The starting design is an antibody Fv against the DUF7716 domain-containing protein of Filifactor alocis, shown here as what may be a single domain.

Target: MQKNVKCTVEDIINEIKAIYLNGGEEALYQEDDWHIYEMGDEERLLTTVCCVTAPPDFDEETGEEIIPEFALEHGMRASILPEIFQDVIINVLEQKRDAANEEILRALNYYMKNDTFLSI

Starting design: VH: QVQLVQSGAEVKKPGASVKLSCKASGFTNGPYYTSWVRQAPGQGLEWMGEIRLPLGRTNYAQKFQGRVTITADTSTSTAYMELSSLRSEDTAVYYCARRDLGSSSSFPEDYSRLLHSWGQGTLVTVSS VL: DIQMTQSPSSLSASVGDKVTITCHASQGIRHYLAWYQQKPGKAPKPLIYAAFFLASGVPSRFSGGGSGADYTLTISSLQPEDFATYYCQQQTRSTATFGQGTKVEIK

Predicted complex (target, then binder):
């Protein structure tokens, strides 16, 4: 995934879908060196502006997460964990191979509220 | 709290296989890992592999690739580890352990890869 | 494979001593480091996660630190129940590795 550039939640969904559909879970699980940050404090939309970064570091004195500079400069907050993002997309596609990105987004937001997968 | 209860001790001969079980109770509904870690007498901990559930993705330490198989039955909340072609060096206590991916909450544990809960261990003795 | 090397392999200390255990990774692992305590005949118990944070129920005399490839576990004032073996563990990618362990013994 391209790091430290603005994109949308839909762009990230499409990237994960492409990796999964071309190389399966094996290919997708090799993508383990990234985190997602997003703008806003409301429930994310396909158009929500976000970025992909390297995983965050922690402040050695306070133990608090250090938001990567690109995300901080653009007023972004931590988004969905990569493993959760991946697993939700895989779960949706295993239920409905041709699921629309709106259905995937609904499942992502459902997981973030309910700590479980949405049945489609 | 998640509780992990493992199957009982096993005695095996070289060349055999062993299949151990790990039953979870008090589980969460989200994605989680069940990991297997062994410890030979007087030695340190050795990570063997894990399964990410409910989807079933496995990761194995290179040392055990080809000899270890980790599976699960989600309907019974039970994970299994099978080790084939046993040797005397495989004599050890085998632990299962669990790490949860967590939820939308801001727990730092979601970033830690911590084995939160451990089973009691299962002794496997491999002798001629 | 990321190799984890703990130092020292063992140490002798008295109640009240400050103890520091180090863990060196063969490459950078960021904050994907945990510490465990194990007593004889028992499963390991979580102590520290994400290099810095205390696991549930762990006394505040335990602390973690470090960055990149070099990490520490510190016990500020050793108590009788702290005599045990301590392990670091990394899982930066899909596989995990433990350090070889550090045995803390009574002097």
């Amino acid at each position: 995934m391209q790091k430290n550039v603005k994109c949308t939640v839909e762009d990230i969904i499409n990237e994960i879908k492409a990796i999964y559909l071309n190389g399966g879970e094996e290919a997708l699980y090799q993508e383990d060196d990234w985190h997602i940050y997003e703008m806003g404090d409301e429930e994310r939309l396909l158009t929500t502006v976000c970025c992909v970064t390297a995983p965050p570091d922690f402040d050695e004195e306070t133990g608090e997460e250090i938001i990567p500079e690109f995300a901080l400069e653009h007023g972004m907050r931590a988004s969905i964990l990569p493993e959760i993002f991946q697993d939700v997309i895989i779960n949706v596609l295993e239920q409905k191979r041709d699921a629309a990105n709106e259905e995937i987004l609904r499942a992502l937001n459902y997981y973030m509220k309910n700590d479980t997968f949405l049945s489609i | 709290q998640v509780q992990l209860v493992q199957s009982g001790a096993e005695v095996k001969k070289p060349g055999a296989s062993v299949k151990l079980s790990c039953k979870a109770s008090g589980f969460t509904n989200g994605p989680y890992y069940t990991s297997w870690v062994r410890q030979a007498p007087g030695q340190g901990l050795e990570w063997m592999g894990e399964i990410r559930l409910p989807l079933g993705r496995t990761n194995y330490a290179q040392k055990f690739q080809g000899r270890v198989t980790i599976t699960a039955d989600t309907s019974t909340s039970t994970a299994y580890m099978e080790l084939s072609s046993l040797r005397s060096e495989d004599t050890a206590v085998y632990y299962c352990a669990r790490r949860d991916l967590g939820s939308s909450s801001s727990f730092p544990e979601d970033y830690s890869r911590l084995l939160h809960s451990w089973g009691q261990g299962t002794l496997v003795t491999v002798s001629s | 494979d990321i190799q984890m090397t703990q130092s020292p392999s063992s140490l002798s200390a008295s109640v009240g001593d400050k103890v520091t255990i180090t863990c060196h990774a063969s490459q950078g692992i960021r904050h994907y480091l945990a510490w465990y305590q194990q007593k004889p005949g028992k499963a390991p118990k979580p102590l520290i996660y994400a290099a810095f944070f205390l696991a549930s129920g762990v006394p505040s005399r335990f602390s973690g630190g470090g960055s990149g490839a070099d990490y520490t576990l510190t016990i500020s004032s050793l108590q009788p129940e702290d005599f045990a073996t301590y392990y670091c563990q990394q899982q930066t990618r899909s596989t995990a590795t433990f350090g070889q362990g550090t045995k803390v013994e009574i002097k």

Residues are numbered sequentially along each chain, not by an antibody scheme. The heavy chain lies against the target's helical residues Glu83, Asp87 and Tyr111 and the nearby Asp115 and Phe117, while the light chain meets the target's loop from Pro55 to Gly63. All structures and effects below are a model's predictions, plausible but untested by experiment. Each mutant is compared with the parent, the best design so far, and replaces it only by ranking higher.

The first mutant combines heavy-chain N29G and P108A. Asn29 grazes the target's Asp115 and Thr116, and Pro108 has no stable contact. The pair is predicted to be beneficial and is kept. Ala108 rests against the target's Phe58 and Gly63, forming a backbone hydrogen bond with the latter. Freeing the amide that proline lacks may help, although Gly29 could also contribute.

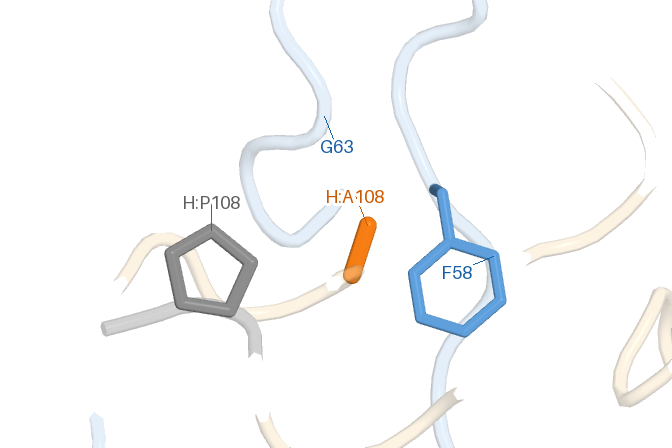
Heavy-chain P108A near target Phe58 and Gly63, with the old side chain gray, the new one orange and target residues blue. Dashes in these pictures mark polar contacts in a single prediction; only those that persist from model to model count as bonds in the text.

Heavy-chain F107M is paired with light-chain F53H. Phe107 lies against the target's His35, Pro56, Phe58 and Glu65, and Phe53 against its Glu60, Glu61 and Gly63. The predicted effect is neutral. Met107 trades Pro56 and Phe58 for the target's Ala78, while His53 hydrogen-bonds to the Gly63 backbone, so gains may offset losses.

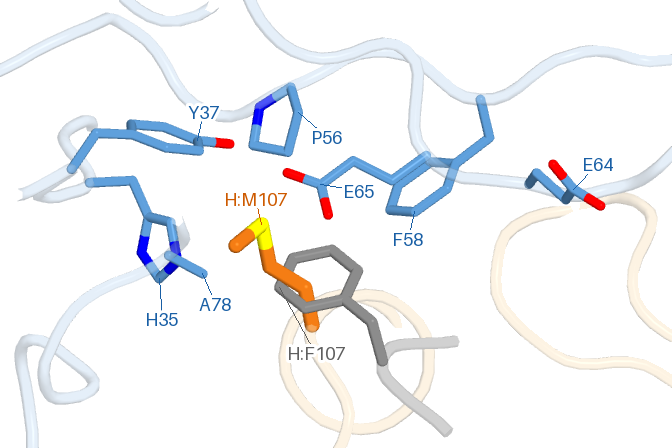
Heavy-chain F107M with target His35, Pro56, Phe58, Glu65 and Ala78.

Heavy-chain R52Y and Y111L alter an arginine salt-bridged to the target's Asp87 and a tyrosine touching its His35, Phe58 and Leu81. This mutant ranks lower and is dropped. The model cannot place it with confidence, so new contacts are unknown; losing a positive charge beside an acidic helix is one possible cause.

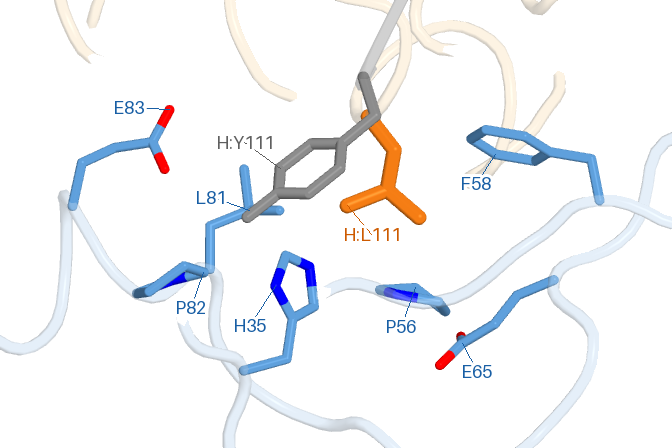
Heavy-chain Y111L with target His35, Phe58 and Leu81.

Heavy-chain S103R and light-chain Y32F replace residues that only brush the target, at Asp115 and at Pro55 and Pro56, respectively. Predicted affinity is essentially unchanged. Arg103 forms a salt bridge with Asp115, and Phe32 has no lasting contact. The new charge pair may barely repay the cost of shedding water.

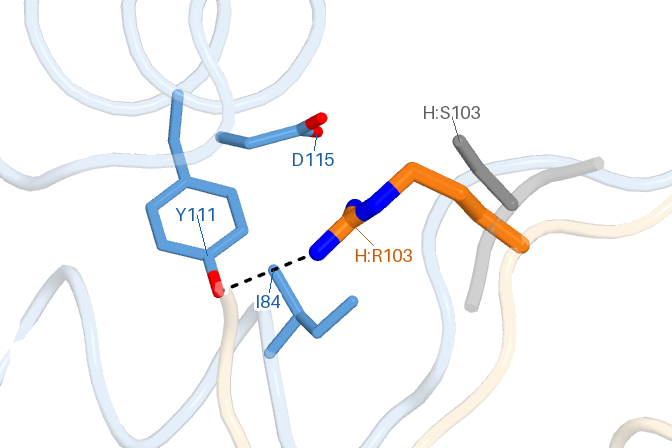
Heavy-chain S103R with target Ile84, Tyr111 and Asp115.

Heavy-chain L55R changes a leucine resting on the target's Asp87 and Ile90. The mutant ranks level with the parent. Arg55 still touches Ile90 and reaches the target's Glu25 and Glu94 through salt bridges, suggesting that either a nonpolar or a basic side chain serves here.

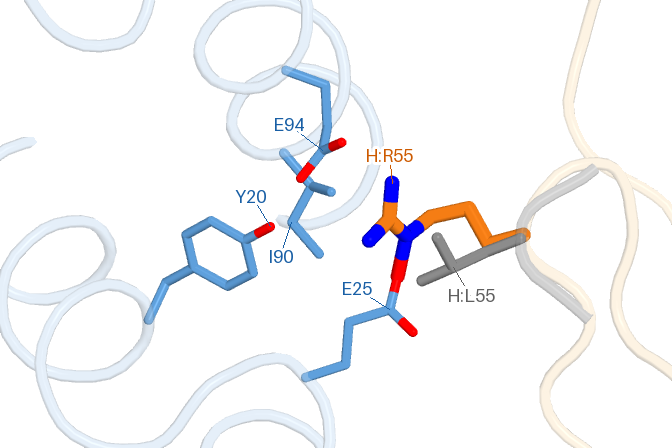
Heavy-chain L55R with target Glu25, Ile90 and Glu94, the old binder overlaid on the new pose.

Heavy-chain S105M and D110Y affect CDR-H3 residues with no consistent target contact in the parent. The modelled interaction gets stronger, and both are carried forward. Tyr110 covers the target's Leu81, Pro82 and Glu83 and hydrogen-bonds to Glu83, which heavy-chain Tyr33 now also engages. Met105 merely grazes Leu81. Replacing a carboxylate near Glu83 with a polar aromatic ring plausibly helps, though neither change is tested alone.

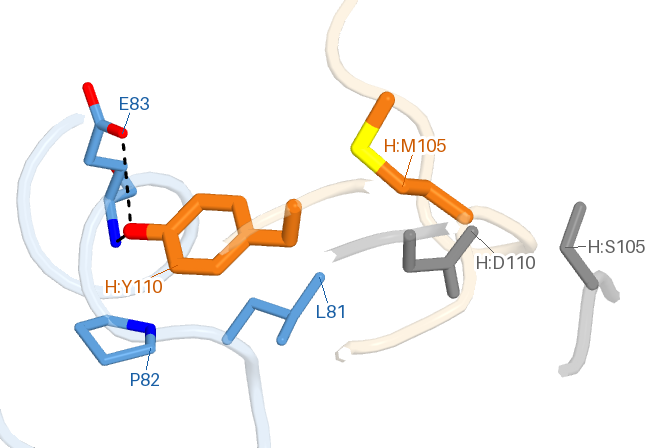
Heavy-chain D110Y and S105M with target Leu81, Pro82 and Glu83.

Light-chain H31F and F52L come next. His31 hydrogen-bonds to the target's Asp57 and touches Phe58; Phe52 lies on the target's Phe58 and Glu60. Together they are predicted to be neutral. Phe31 takes over the contacts with Phe58 and Glu60 as Leu52 withdraws, apparently shifting the packing from one position to another.

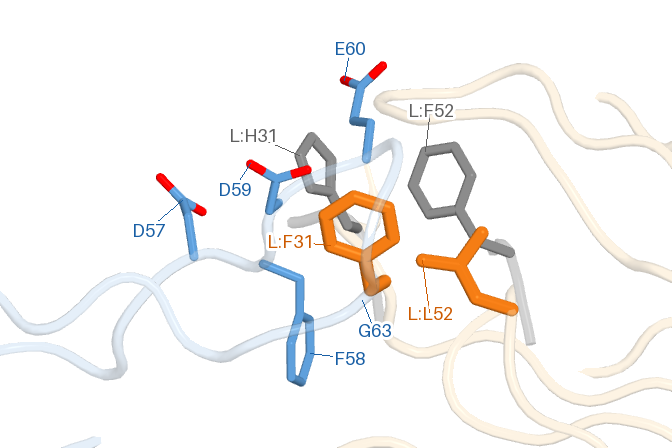
Light-chain H31F and F52L beside target Asp57, Phe58 and Glu60.

Heavy-chain G102E adds a side chain where glycine skims the target's Leu81, Ile84 and Asp115. It is expected neither to help nor to hurt. Glu102 makes the same faint contacts, so there seems to be room here that an acid does not exploit.

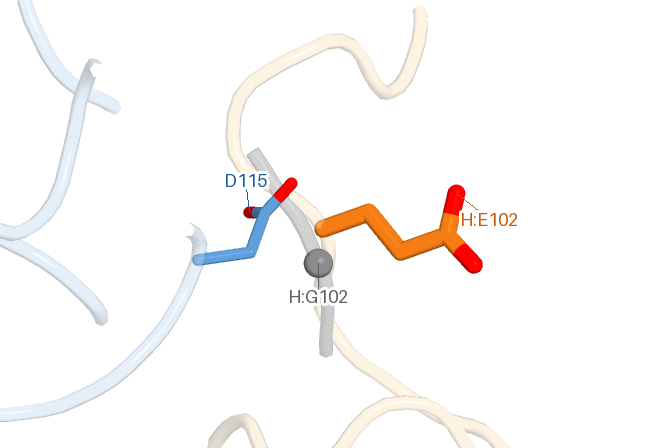
Heavy-chain G102E beside target Asp115.

Heavy-chain P31I replaces a CDR-H1 proline set against the target's Asp87, Tyr111 and Phe117. Predicted affinity increases markedly, and this mutant becomes the parent. Ile31 retains those contacts, reaches the target's Ile84 and hydrogen-bonds through its backbone to the target's Tyr111. Nearby, heavy-chain Gly29, Leu101 and Ser103 gain hydrogen bonds. The branched side chain probably fills this largely hydrophobic patch better, while removing proline lets the backbone settle.

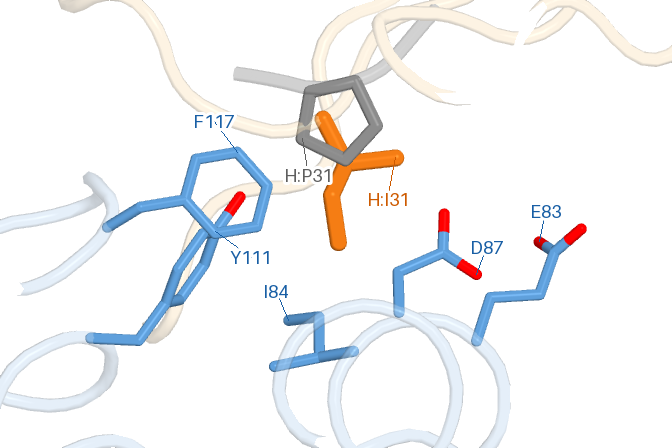
Heavy-chain P31I with target Ile84, Asp87, Tyr111 and Phe117.

Heavy-chain L101W and S103Y are introduced together. Leu101 touches the target's Glu83 and bonds through its backbone to the target's Tyr111; Ser103 hydrogen-bonds to the target's Met112 and Asp115. The pair is predicted to be strongly deleterious and is discarded. Trp101 meets the target's Glu83 and Ile84, but Tyr103 finds no stable partner, and the hydrogen bonds at both positions vanish. Heavy-chain Tyr110 also loses some of its hold. The rigid rings may displace the loop, though their separate effects are unknown.

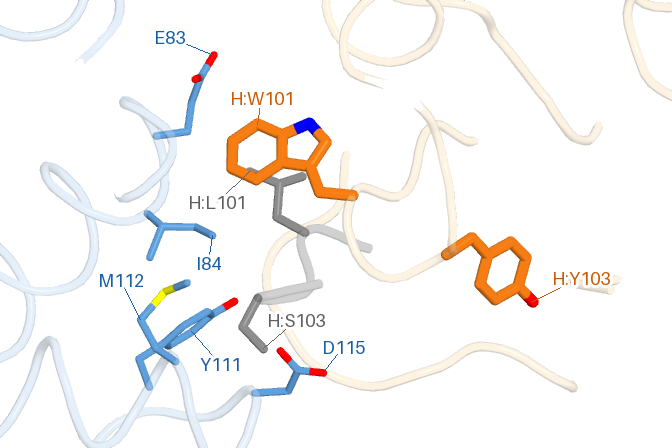
Heavy-chain L101W and S103Y with target Glu83, Ile84, Tyr111, Met112 and Asp115.

In heavy-chain F107L with Y111R, the original phenylalanine contacts the target's Pro56, Phe58 and Glu65, and the tyrosine hydrogen-bonds to its Trp34 backbone and His35. The ranking hardly moves. Leu107 preserves the packing, while Arg111 bonds to the Pro56 backbone and touches Phe58. Neither ring appears essential, which hints that R52Y caused the earlier decline, although leucine at 111 cannot be cleared.

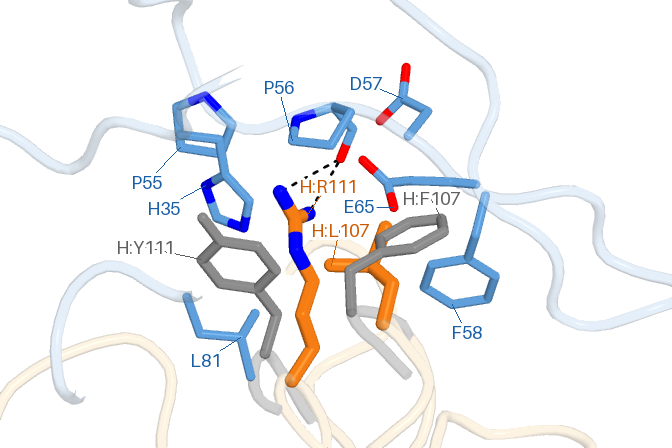
Heavy-chain F107L and Y111R with target His35, Pro56, Phe58 and Glu65.

Light-chain R93S removes an arginine salt-bridged to the target's Asp33. The modelled interaction stays about as strong. Ser93 hydrogen-bonds to the target's Asp32 instead, which may compensate.

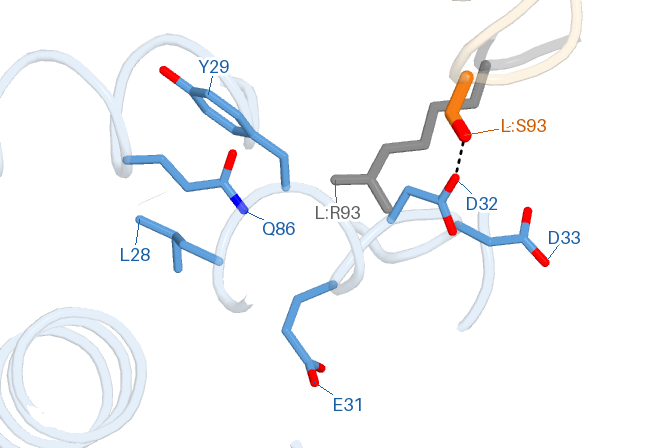
Light-chain R93S with target Asp32 and Asp33.

Heavy-chain G102T returns to the glycine that lightly touches the target's Leu81, Ile84 and Asp115. The change is expected to help and is retained. Thr102 sits against Asp115. A short, uncharged side chain may make a contact that glycine cannot reach and that like-charged glutamate avoids.

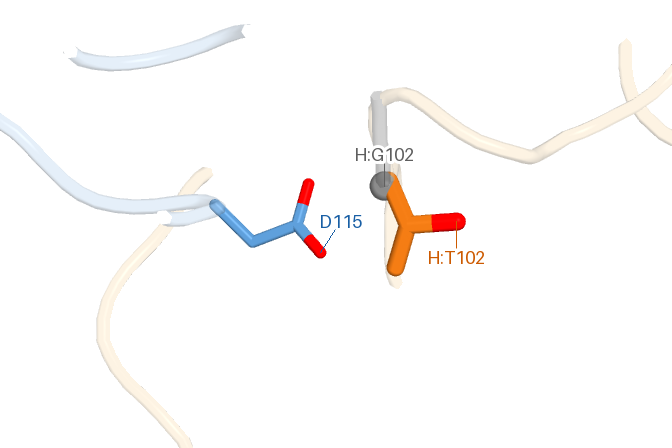
Heavy-chain G102T beside target Asp115.

Heavy-chain Y110I accompanies light-chain H31W. Tyr110 spans the target's Leu81 to Glu83, and His31 engages its Asp57 and Phe58. Predicted affinity decreases, so the parent stands. Trp31 lies along the target's Pro56 to Phe58 without the hydrogen bond to Asp57. Ile110 keeps only Leu81, and heavy-chain Tyr33 and Arg52 lose their polar bonds to Glu83. Disruption around Glu83 is the likelier cause, since phenylalanine at light-chain 31 was tolerated, but the changes are not separated.

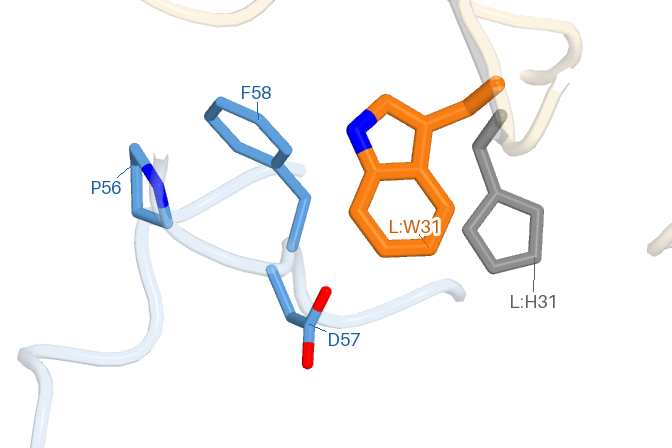
Light-chain H31W with target Pro56, Asp57 and Phe58.

Heavy-chain S103A removes the hydroxyl from a serine hydrogen-bonded to the target's Met112 and Asp115. The predicted result is neutral, and the serine stays. Ala103 still touches Met112 and keeps the backbone bond to Asp115, suggesting that loop placement matters more than the hydroxyl.

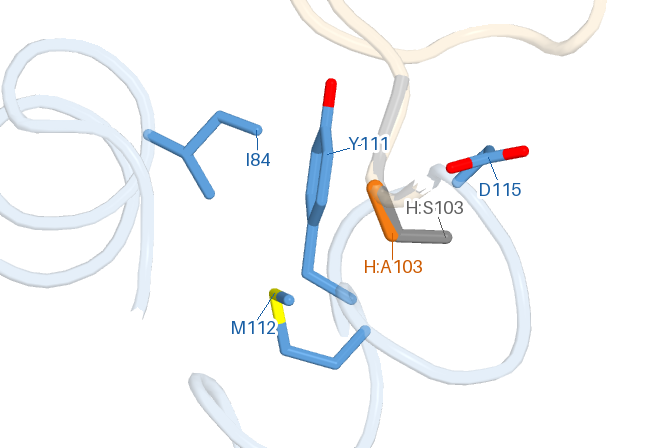
Heavy-chain S103A with target Tyr111, Met112 and Asp115.

The best design carries heavy-chain N29G, P31I, G102T, S105M, P108A and D110Y. It ranks far above the start, and its interface is modelled with confidence.

Final design: VH: QVQLVQSGAEVKKPGASVKLSCKASGFTGGIYYTSWVRQAPGQGLEWMGEIRLPLGRTNYAQKFQGRVTITADTSTSTAYMELSSLRSEDTAVYYCARRDLTSSMSFAEYYSRLLHSWGQGTLVTVSS VL: DIQMTQSPSSLSASVGDKVTITCHASQGIRHYLAWYQQKPGKAPKPLIYAAFFLASGVPSRFSGGGSGADYTLTISSLQPEDFATYYCQQQTRSTATFGQGTKVEIK

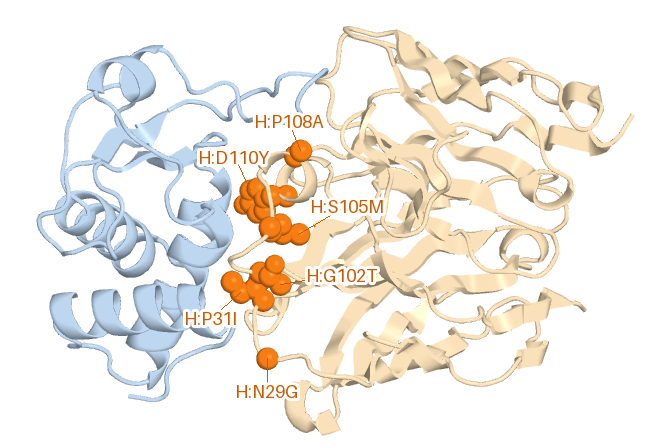
The final complex, with the target pale blue, the binder pale orange and changed side chains as orange spheres.

The predictions favor a branched hydrophobic residue at heavy-chain 31, against the target's Ile84, Tyr111 and Phe117, and a small uncharged one at heavy-chain 102, beside the target's Asp115. Less directly, they favor tyrosine at heavy-chain 110 and arginine at heavy-chain 52 around the target's Glu83 and Asp87. The target's loop around Phe58 accepts varied packing partners from heavy-chain 107 and light-chain 31, 52 and 53. Extra salt bridges from heavy-chain 55 or 103 bring no predicted gain. The changes to avoid are those that disturb the Glu83 hydrogen bonds, and large aromatic residues placed together at heavy-chain 101 and 103.